A minibinder against a RelA/SpoT domain-containing protein

The starting design was a helical minibinder of 63 residues, seated against helices of a RelA/SpoT domain-containing protein from Pseudomonadota. All structures and binding outcomes described here were computed rather than measured.

Target sequence: MRSAISKTSIDALGERLRGGNLSDDDLRQLDSYRRTFADAYESVISAVRGLDLEPTGRPAKSTPAIVAKLRRGSIRLSQMQDIAGCRLVIDDTLHQNRVIHGLTSLFDNTLVHDRREMPNNGYRGVHVIVVINDRAVEIQVRTALQHVWAELSEKLSDVVGPDIKYGMGDPLCLELLERYSLLIAAIEGLEMDAAPQKLLEMKQYLKNKIQAAIRQLADFTGG

Starting design: MTKKELNKKIYEALDNDDDEAFNKYLEEYKDLYSAKRYLIVKLMASQPGGAGKEILREYFRSQ

A model of the two together, with the target as the first chain:
């Protein structure tokens, strides 16, 4: 049964979570709100699979992740666009563009956040926000290289702390992420012009280097 | 060797494109600083196309 939760009530809850101690009642209210995303999430997943795509995702972001995101900034809880979310990993930017156009044609109410030309701290993925029955579902559309970069960023953050995801912290870590981001953009910029076999080799080489970095970081944290 | 002396040796190895010396002094860097710092420098150095080592050269020049 869907709870009738007003935007005002949701935002008041969000402010209590941001500023105060987390009471059991506040946590129960947040769980109730999280559950209201399930129908929208399943509708989006079904529709995306109807395009012969294989999304991975979850119907709601975890409670600790929601609270952490509220505490990092001033976003209102009712305006958080990534509570429900899924991801598509696409082989190249040409296919990525077709998927984005397919998604914006499939759903009536969409908003596109495109980070490819103006990256967010090196992140170059494209997010399509779909609103169904007043609930936002975030579809992350990434190429394979954009995705492995995002995994590097997350794993590096596990080693050195979360500041690097927000453009802060160790300058050498920030340079590491920026240089890989620029290399990915340069290689993907060749997709219209380069010989397909050579470009595929370059992409695989870069992907392998980033994956090796991820494994070394994982070994450091798992060790 | 002091941190300042080691940083200078690493810079000189990078400036001379001396990979053997760089790797040797980077092992000392691990011991003198930390395993975390070693890992970060090593990841930077392993980036394709030499761009990572150019950034490290400037980094160690300024240390």
């Amino acid at each position: 049964m869907r709870s009738a939760i007003s935007k005002t009530s949701i935002d008041a809850l969000g402010e209590r979570l941001r500023g105060g101690n987390l009471s059991d009642d506040d946590l129960r209210q947040l769980d109730s709100y999280r559950r209201t995303f399930a129908d929208a999430y399943e509708s989006v997943i079904s529709a995306v699979r109807g395009l012969d795509l294989e999304p991975t995702g979850r119907p709601a972001k975890s409670t600790p992740a929601i609270v952490a995101k509220l505490r990092r900034g001033s976003i209102r809880l009712s305006q958080m666009q990534d509570i429900a979310g899924c991801r598509l990993v696409i082989d190249d930017t040409l296919h990525q563009n077709r998927v984005i156009h397919g998604l914006t044609s499939l759903f009536d109410n969409t908003l596109v956040h495109d980070r490819r030309e103006m990256p967010n701290n090196g992140y170059r993925g494209v997010h399509v926000i779909v609103v169904i029955n007043d609930r936002a579902v975030e579809i992350q559309v990434r190429t394979a290289l954009q995705h492995v970069w995002a995994e590097l960023s997350e794993k590096l953050s596990d080693v050195v702390g979360p500041d690097i995801k927000y453009g802060m912290g160790d300058p050498l870590c920030l340079e590491l992420l920026e240089r890989y981001s620029l290399l990915i953009a340069a290689i993907e910029g060749l997709e219209m012009d380069a010989a397909p076999q050579k470009l595929l080799e370059m992409k695989q080489y870069l992907k392998n280097k980033i994956q090796a970095a991820i494994r070394q970081l994982a070994d450091f944290t798992g060790g | 060797m002091t941190k300042k002396e080691l940083n200078k040796k690493i810079y000189e190895a990078l400036d001379n494109d001396d990979d053997e010396a760089f790797n040797k002094y980077l092992e000392e860097y691990k011991d003198l600083y930390s395993a975390k710092r070693y890992l970060i420098v090593k990841l930077m150095a392993s980036q394709p196309g030499g761009a990572g080592k150019e950034i490290l050269r400037e980094y160690f020049r300024s240390q």

The binder's third helix laid L39, I40, L43 and M44 along a largely nonpolar target surface that included L172, L176, L217 and F220. On the same helix, K36 lay against target V159 and F220, and R37 formed a salt bridge with target D170. The following loop brought Q47 and P48 against target Y180, while the fourth helix set I55 beside target E175 and R179, and L56 and Y59 beside target L172.

The first round made the swap Q47M in the binder's loop, and it came out ahead in the prediction. Glutamine had rested against target L176, R179 and Y180 and hydrogen-bonded to the backbone of L176. Methionine lost the bond but kept these neighbours, which suggested that a flexible nonpolar chain better suited the leucine and the tyrosine ring. This variant became the working design.

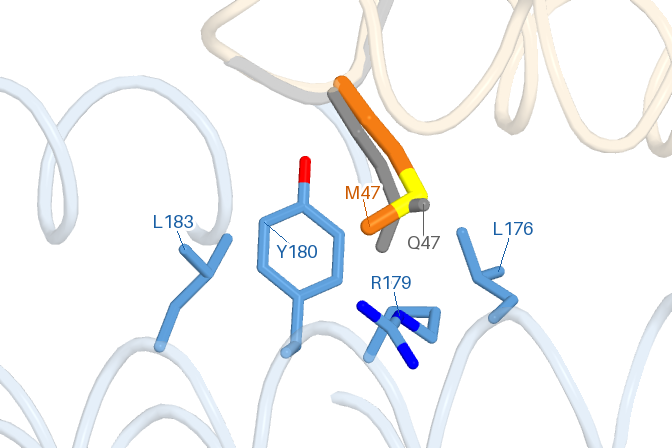
Q47M, with the old side chain in gray, the new one in orange, and target L176, R179, Y180 and L183 in blue. Here and below, any dashes link polar atoms that lie close in one sampled model; only those that persist from model to model count as bonds in the text.

Round two tried Y59R on the fourth helix, with a positive predicted effect. Tyrosine and arginine both lay against target L172, and no new partner appeared, so the contacts did not explain the gain. The swap was kept.

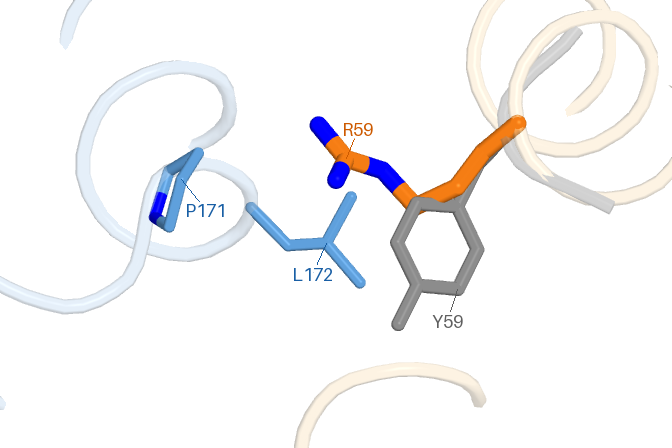
Y59R beside target P171 and L172.

In round three, K24F on the second helix left the prediction about level. Neither lysine nor phenylalanine made steady contact with the target, so the added ring had no evident part in the interface. The working design retained lysine.

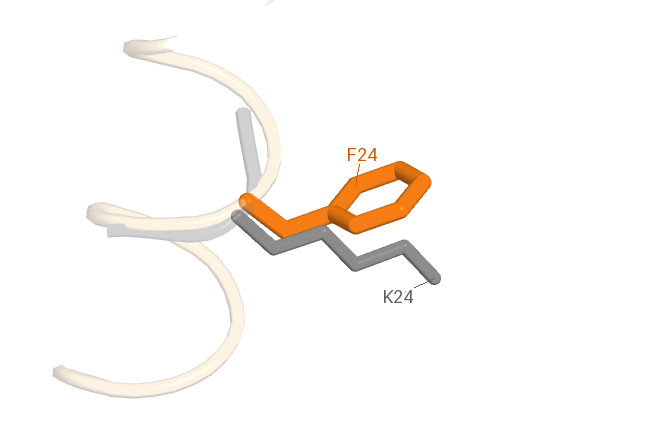
K24F, with no target residue near enough to be drawn.

Round four combined R37Q and M44L on the third helix with A51V and I55V on the fourth, and the set came out ahead in the prediction. Binder R37 had already lost its steady salt bridge, and glutamine found no partner either. Leucine at 44 kept methionine's contacts with target L172 and L176 but dropped E175. Valine at 51 reached target R179, where alanine had made no lasting contact, and valine at 55 stayed against target E175 and R179 as isoleucine had. Elsewhere, binder K36 gained a hydrogen bond to the backbone of target V159. A closer nonpolar fit was a plausible cause, though no single swap could take the credit. All four were carried forward.

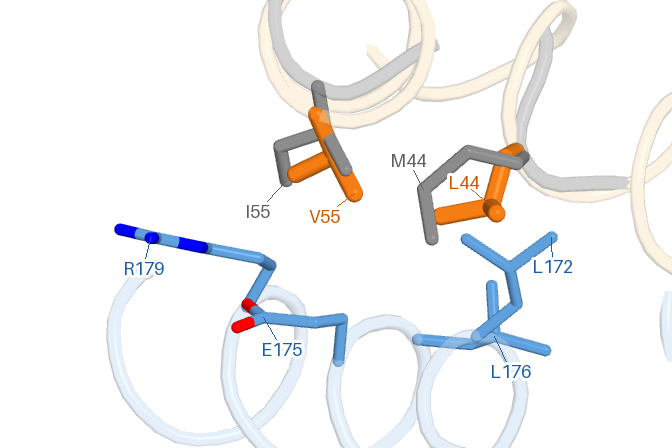
M44L and I55V with target L172, E175, L176 and R179.

Round five made the swap R59Y on the fourth helix, and the predicted effect was neutral. The restored tyrosine touched target L172 just as arginine did. Arginine's earlier advantage was thus not evident in this altered background, although it remained in the working design.

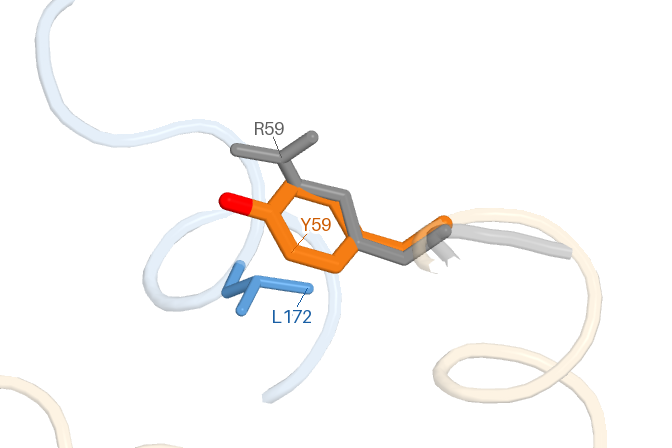
R59Y next to target L172.

D31E, on the second helix, made little difference to the prediction in round six. The swap lengthened an acidic side chain that had no steady target partner before or after, and it was set aside.

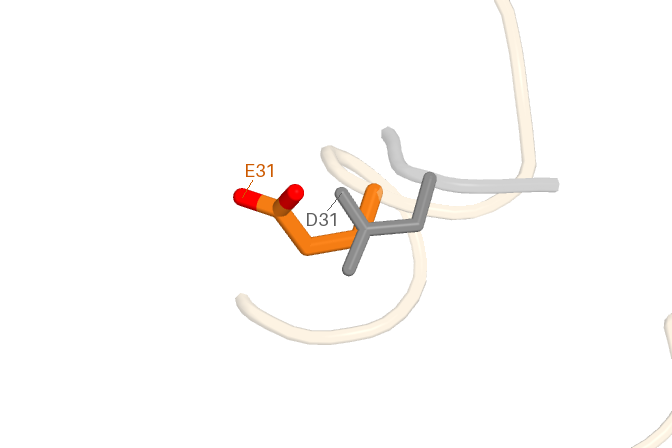
D31E, with no target residue within drawing range.

Round seven joined A35V, L39I and I40V on the third helix to R59E on the fourth, and the variant came out behind in the prediction. Binder position 35 still met target F220, position 40 target L172 and C173, and position 59 target L172. The clearest change was at 39, where leucine had nestled against target L217 and F220 but isoleucine only grazed Q216 and L217. Isoleucine branches closer to the backbone and may have filled this space less well, although the other swaps could have contributed. None was kept.

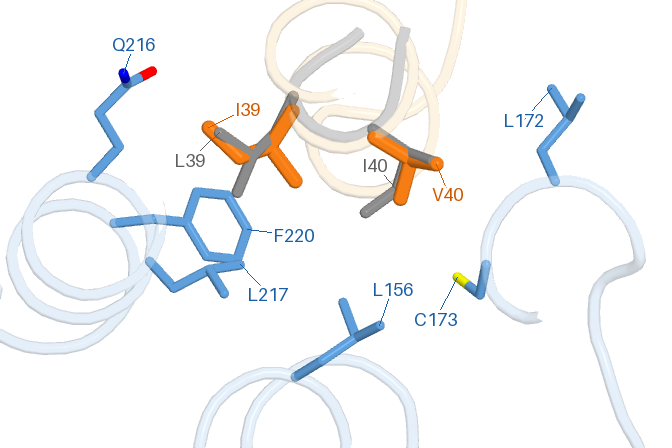
I40V and L39I among target L156, L172, C173, Q216, L217 and F220.

In round eight, S46Q at the end of the third helix came out about even in the prediction. The backbone hydrogen bond to target K209 persisted, and glutamine added a bond to target Q216. Polar groups give up bonds to water when they pair, which may explain why the addition brought no clear benefit. Serine stayed.

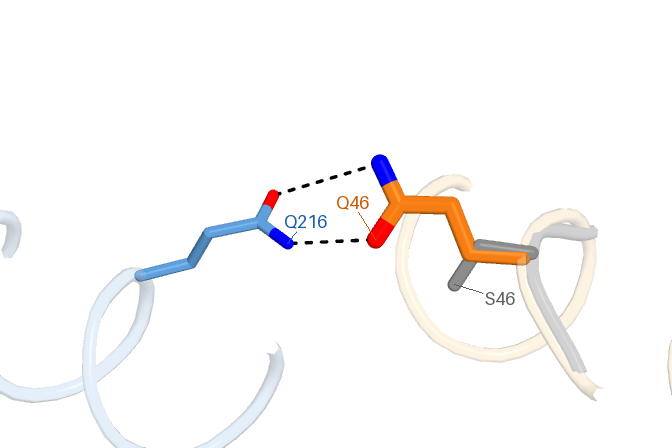
S46Q alongside target Q216.

Round nine placed N16A in the first helix, with no appreciable predicted effect. Neither the amide nor the methyl group that replaced it engaged the target steadily, and the swap was dropped.

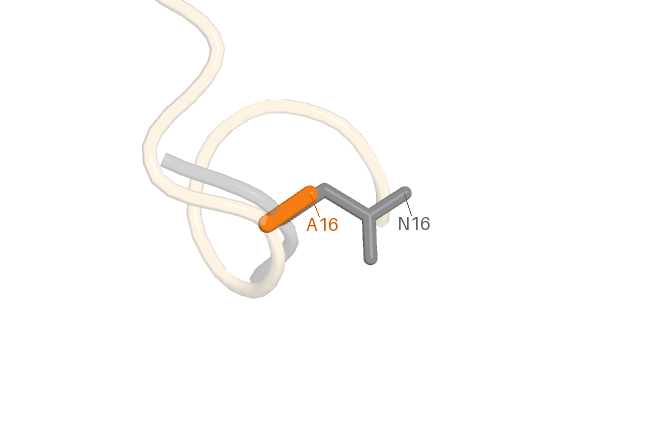
N16A, with no target residue close enough to show.

The prediction held roughly steady for K36R, on the third helix, in round ten. Lysine had touched target V159 and F220 and bonded to the backbone of V159. Arginine lost that bond and lay against target V160 and F220, so the bond appeared dispensable. The working design kept lysine.

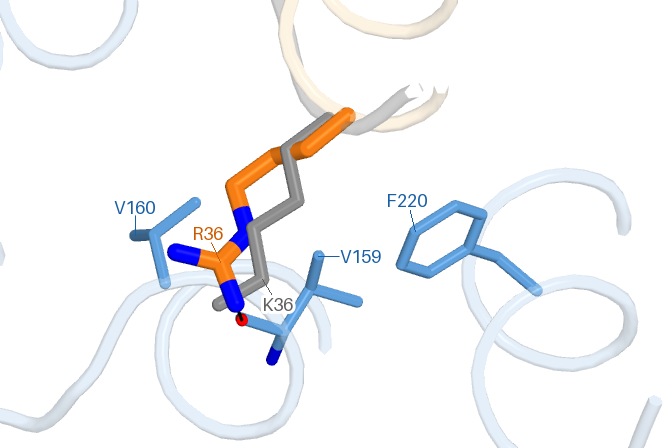
K36R with target V159, V160 and F220.

Round eleven introduced R59D on the fourth helix and came out level in the prediction. Aspartate still touched target L172, despite being shorter than arginine and opposite in charge. A positive charge therefore seemed unnecessary here, but the swap offered no gain and was not adopted.

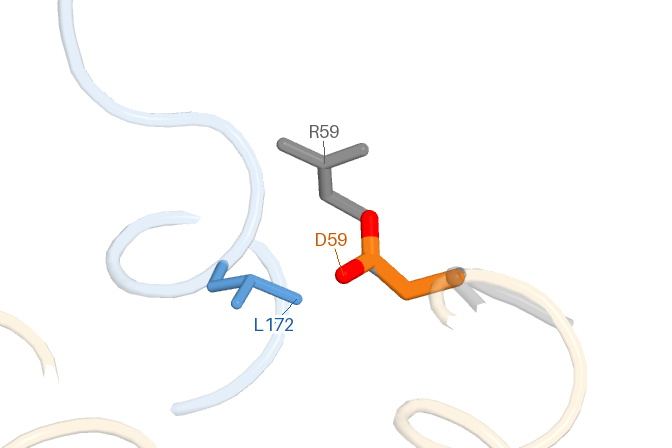
R59D beside target L172.

For K36E on the third helix, in round twelve, the predicted effect was negligible. Glutamate met only target V160, giving up lysine's backbone bond and its contacts with target V159 and F220. Tolerance of both those losses and a reversed charge suggested that this position bore little of the load. Lysine again remained.

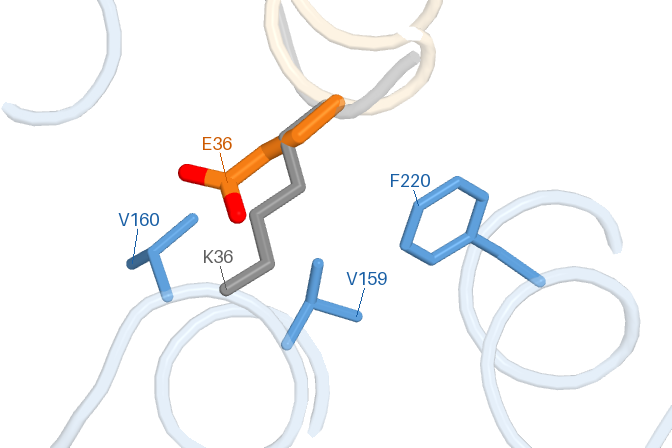
K36E near target V159, V160 and F220.

Round thirteen tried A35M on the third helix, and the prediction scarcely moved. Alanine already reached target F220, and the longer methionine found no further partner, so its extra bulk apparently added little. Alanine was retained.

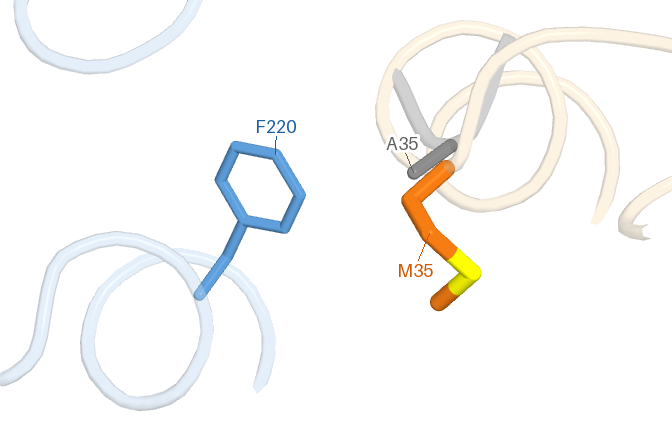
A35M next to target F220.

In round fourteen, L44F on the third helix had a negative predicted effect. Phenylalanine kept leucine's contacts with target L172 and L176 and added E175, while binder L39 picked up target Q216. The broader contact did not help, perhaps because a large, rigid ring fitted less comfortably against the target's leucines. The swap was discarded.

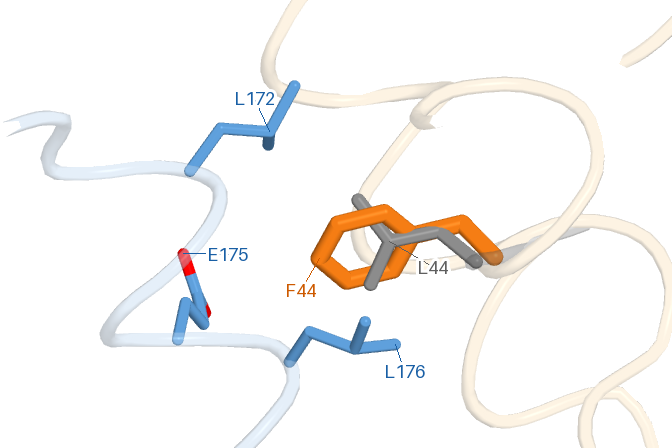
L44F with target L172, E175 and L176.

Round fifteen made the swap L39Q on the third helix and came out far behind in the prediction. Leucine had lain against target L217 and F220; with glutamine, the binder could not be placed reliably, so no new contacts could be read. The likely cause was a polar amide at a site that depended on nonpolar packing. Leucine stayed in the working design.

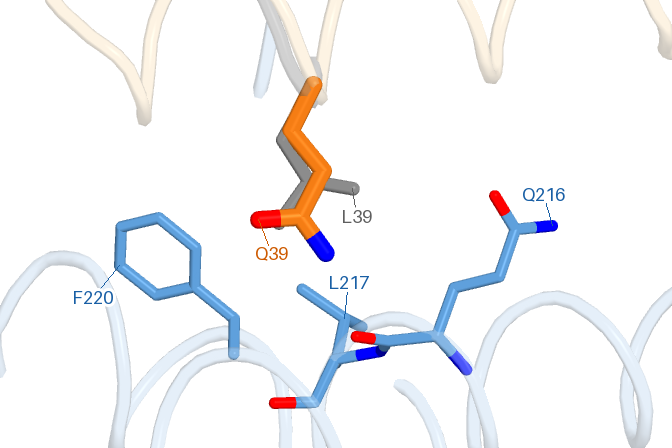
L39Q, laid onto the earlier design's pose, with target Q216, L217 and F220.

V51I on the fourth helix ran about even with the working design in the prediction for round sixteen. Isoleucine preserved valine's contact with target R179 and extended to target L183. The site seemed to have room for the extra carbon without rewarding it, and valine was kept.

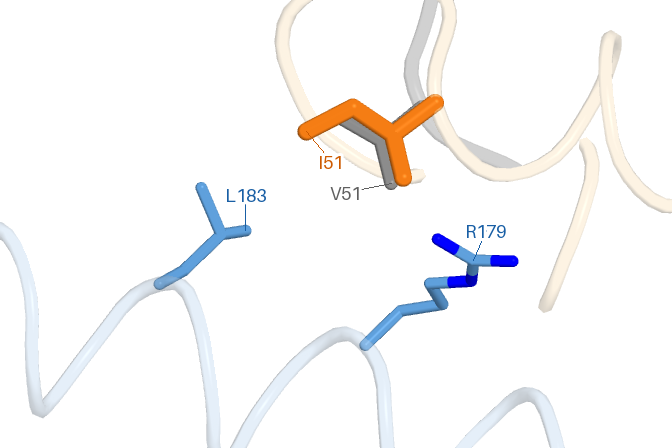
V51I beside target R179 and L183.

Round seventeen combined K36S and L39K on the third helix with M47W and P48S in the loop, and the predicted effect was strongly negative. No trustworthy bound arrangement emerged, leaving only the old contacts as a guide. Serine replaced the lysine bonded to target V159, and a charge replaced the leucine facing target L217 and F220. Bulky tryptophan took methionine's place by target L176, R179 and Y180, and the loop lost the rigid proline that had met target Y180, L183, Y205 and K209. The result for L39Q made L39K a reasonable suspect, but the effects could not be separated. The whole set was rejected.

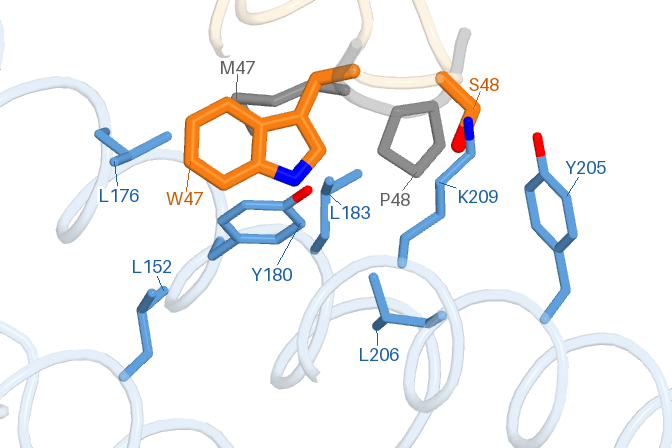
M47W and P48S, laid onto the earlier design's pose, with target residues including L176, Y180, L183, Y205 and K209.

In round eighteen, L44Q on the third helix came out behind in the prediction. Glutamine touched target L172 and L176 as leucine had, while binder I40 gained target V160 and binder A35 lost target F220. Holding an amide against leucines probably cost it hydration with little in return, and the swap was not kept.

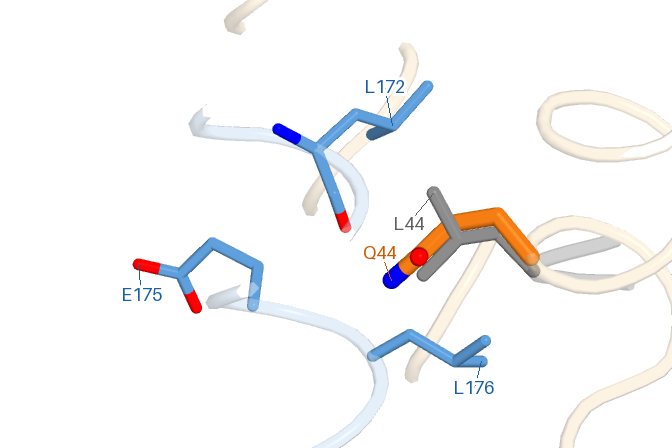
L44Q with target L172, E175 and L176.

The best design overall was the working design from round four, carrying R37Q, M44L, Q47M, A51V, I55V and Y59R. It came out far ahead of the start in the prediction, and its interface was modelled with confidence.

Final design: MTKKELNKKIYEALDNDDDEAFNKYLEEYKDLYSAKQYLIVKLLASMPGGVGKEVLRERFRSQ

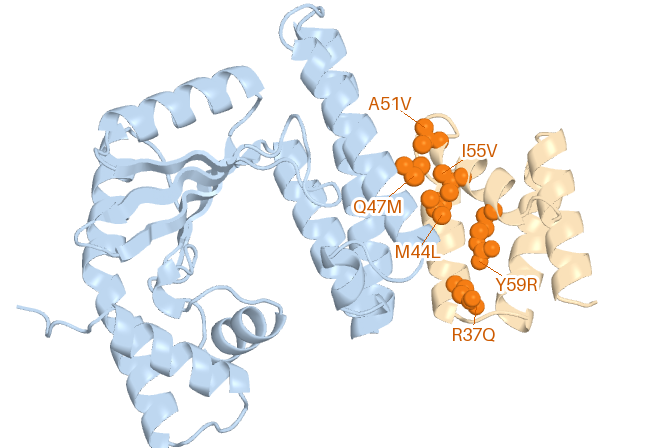
The final complex, with the target in pale blue, the binder in pale orange, and side chains that differ from the start as orange spheres.

Against this target, the predictions favored a nonpolar binder face with closely matched side-chain shapes. They preferred leucine at binder position 39, against target L217 and F220, and leucine over phenylalanine or glutamine at 44, against target L172 and L176. At binder 47, methionine was favored over glutamine beside target L176, R179 and Y180. Binder I40, L43 and P48 and the backbone of S46 also carried the modelled interface, though L43 was never varied and I40 and P48 changed only alongside other swaps. Valines at binder 51 and 55 flanked target R179, with isoleucine serving about as well at 51.

The predictions argued against polar side chains at binder 39 and 44, and against a large ring at 44. They gave little reward for charge changes at binder 36 or 59, an extra hydrogen bond at 46, added bulk at 35, or single swaps away from the interface.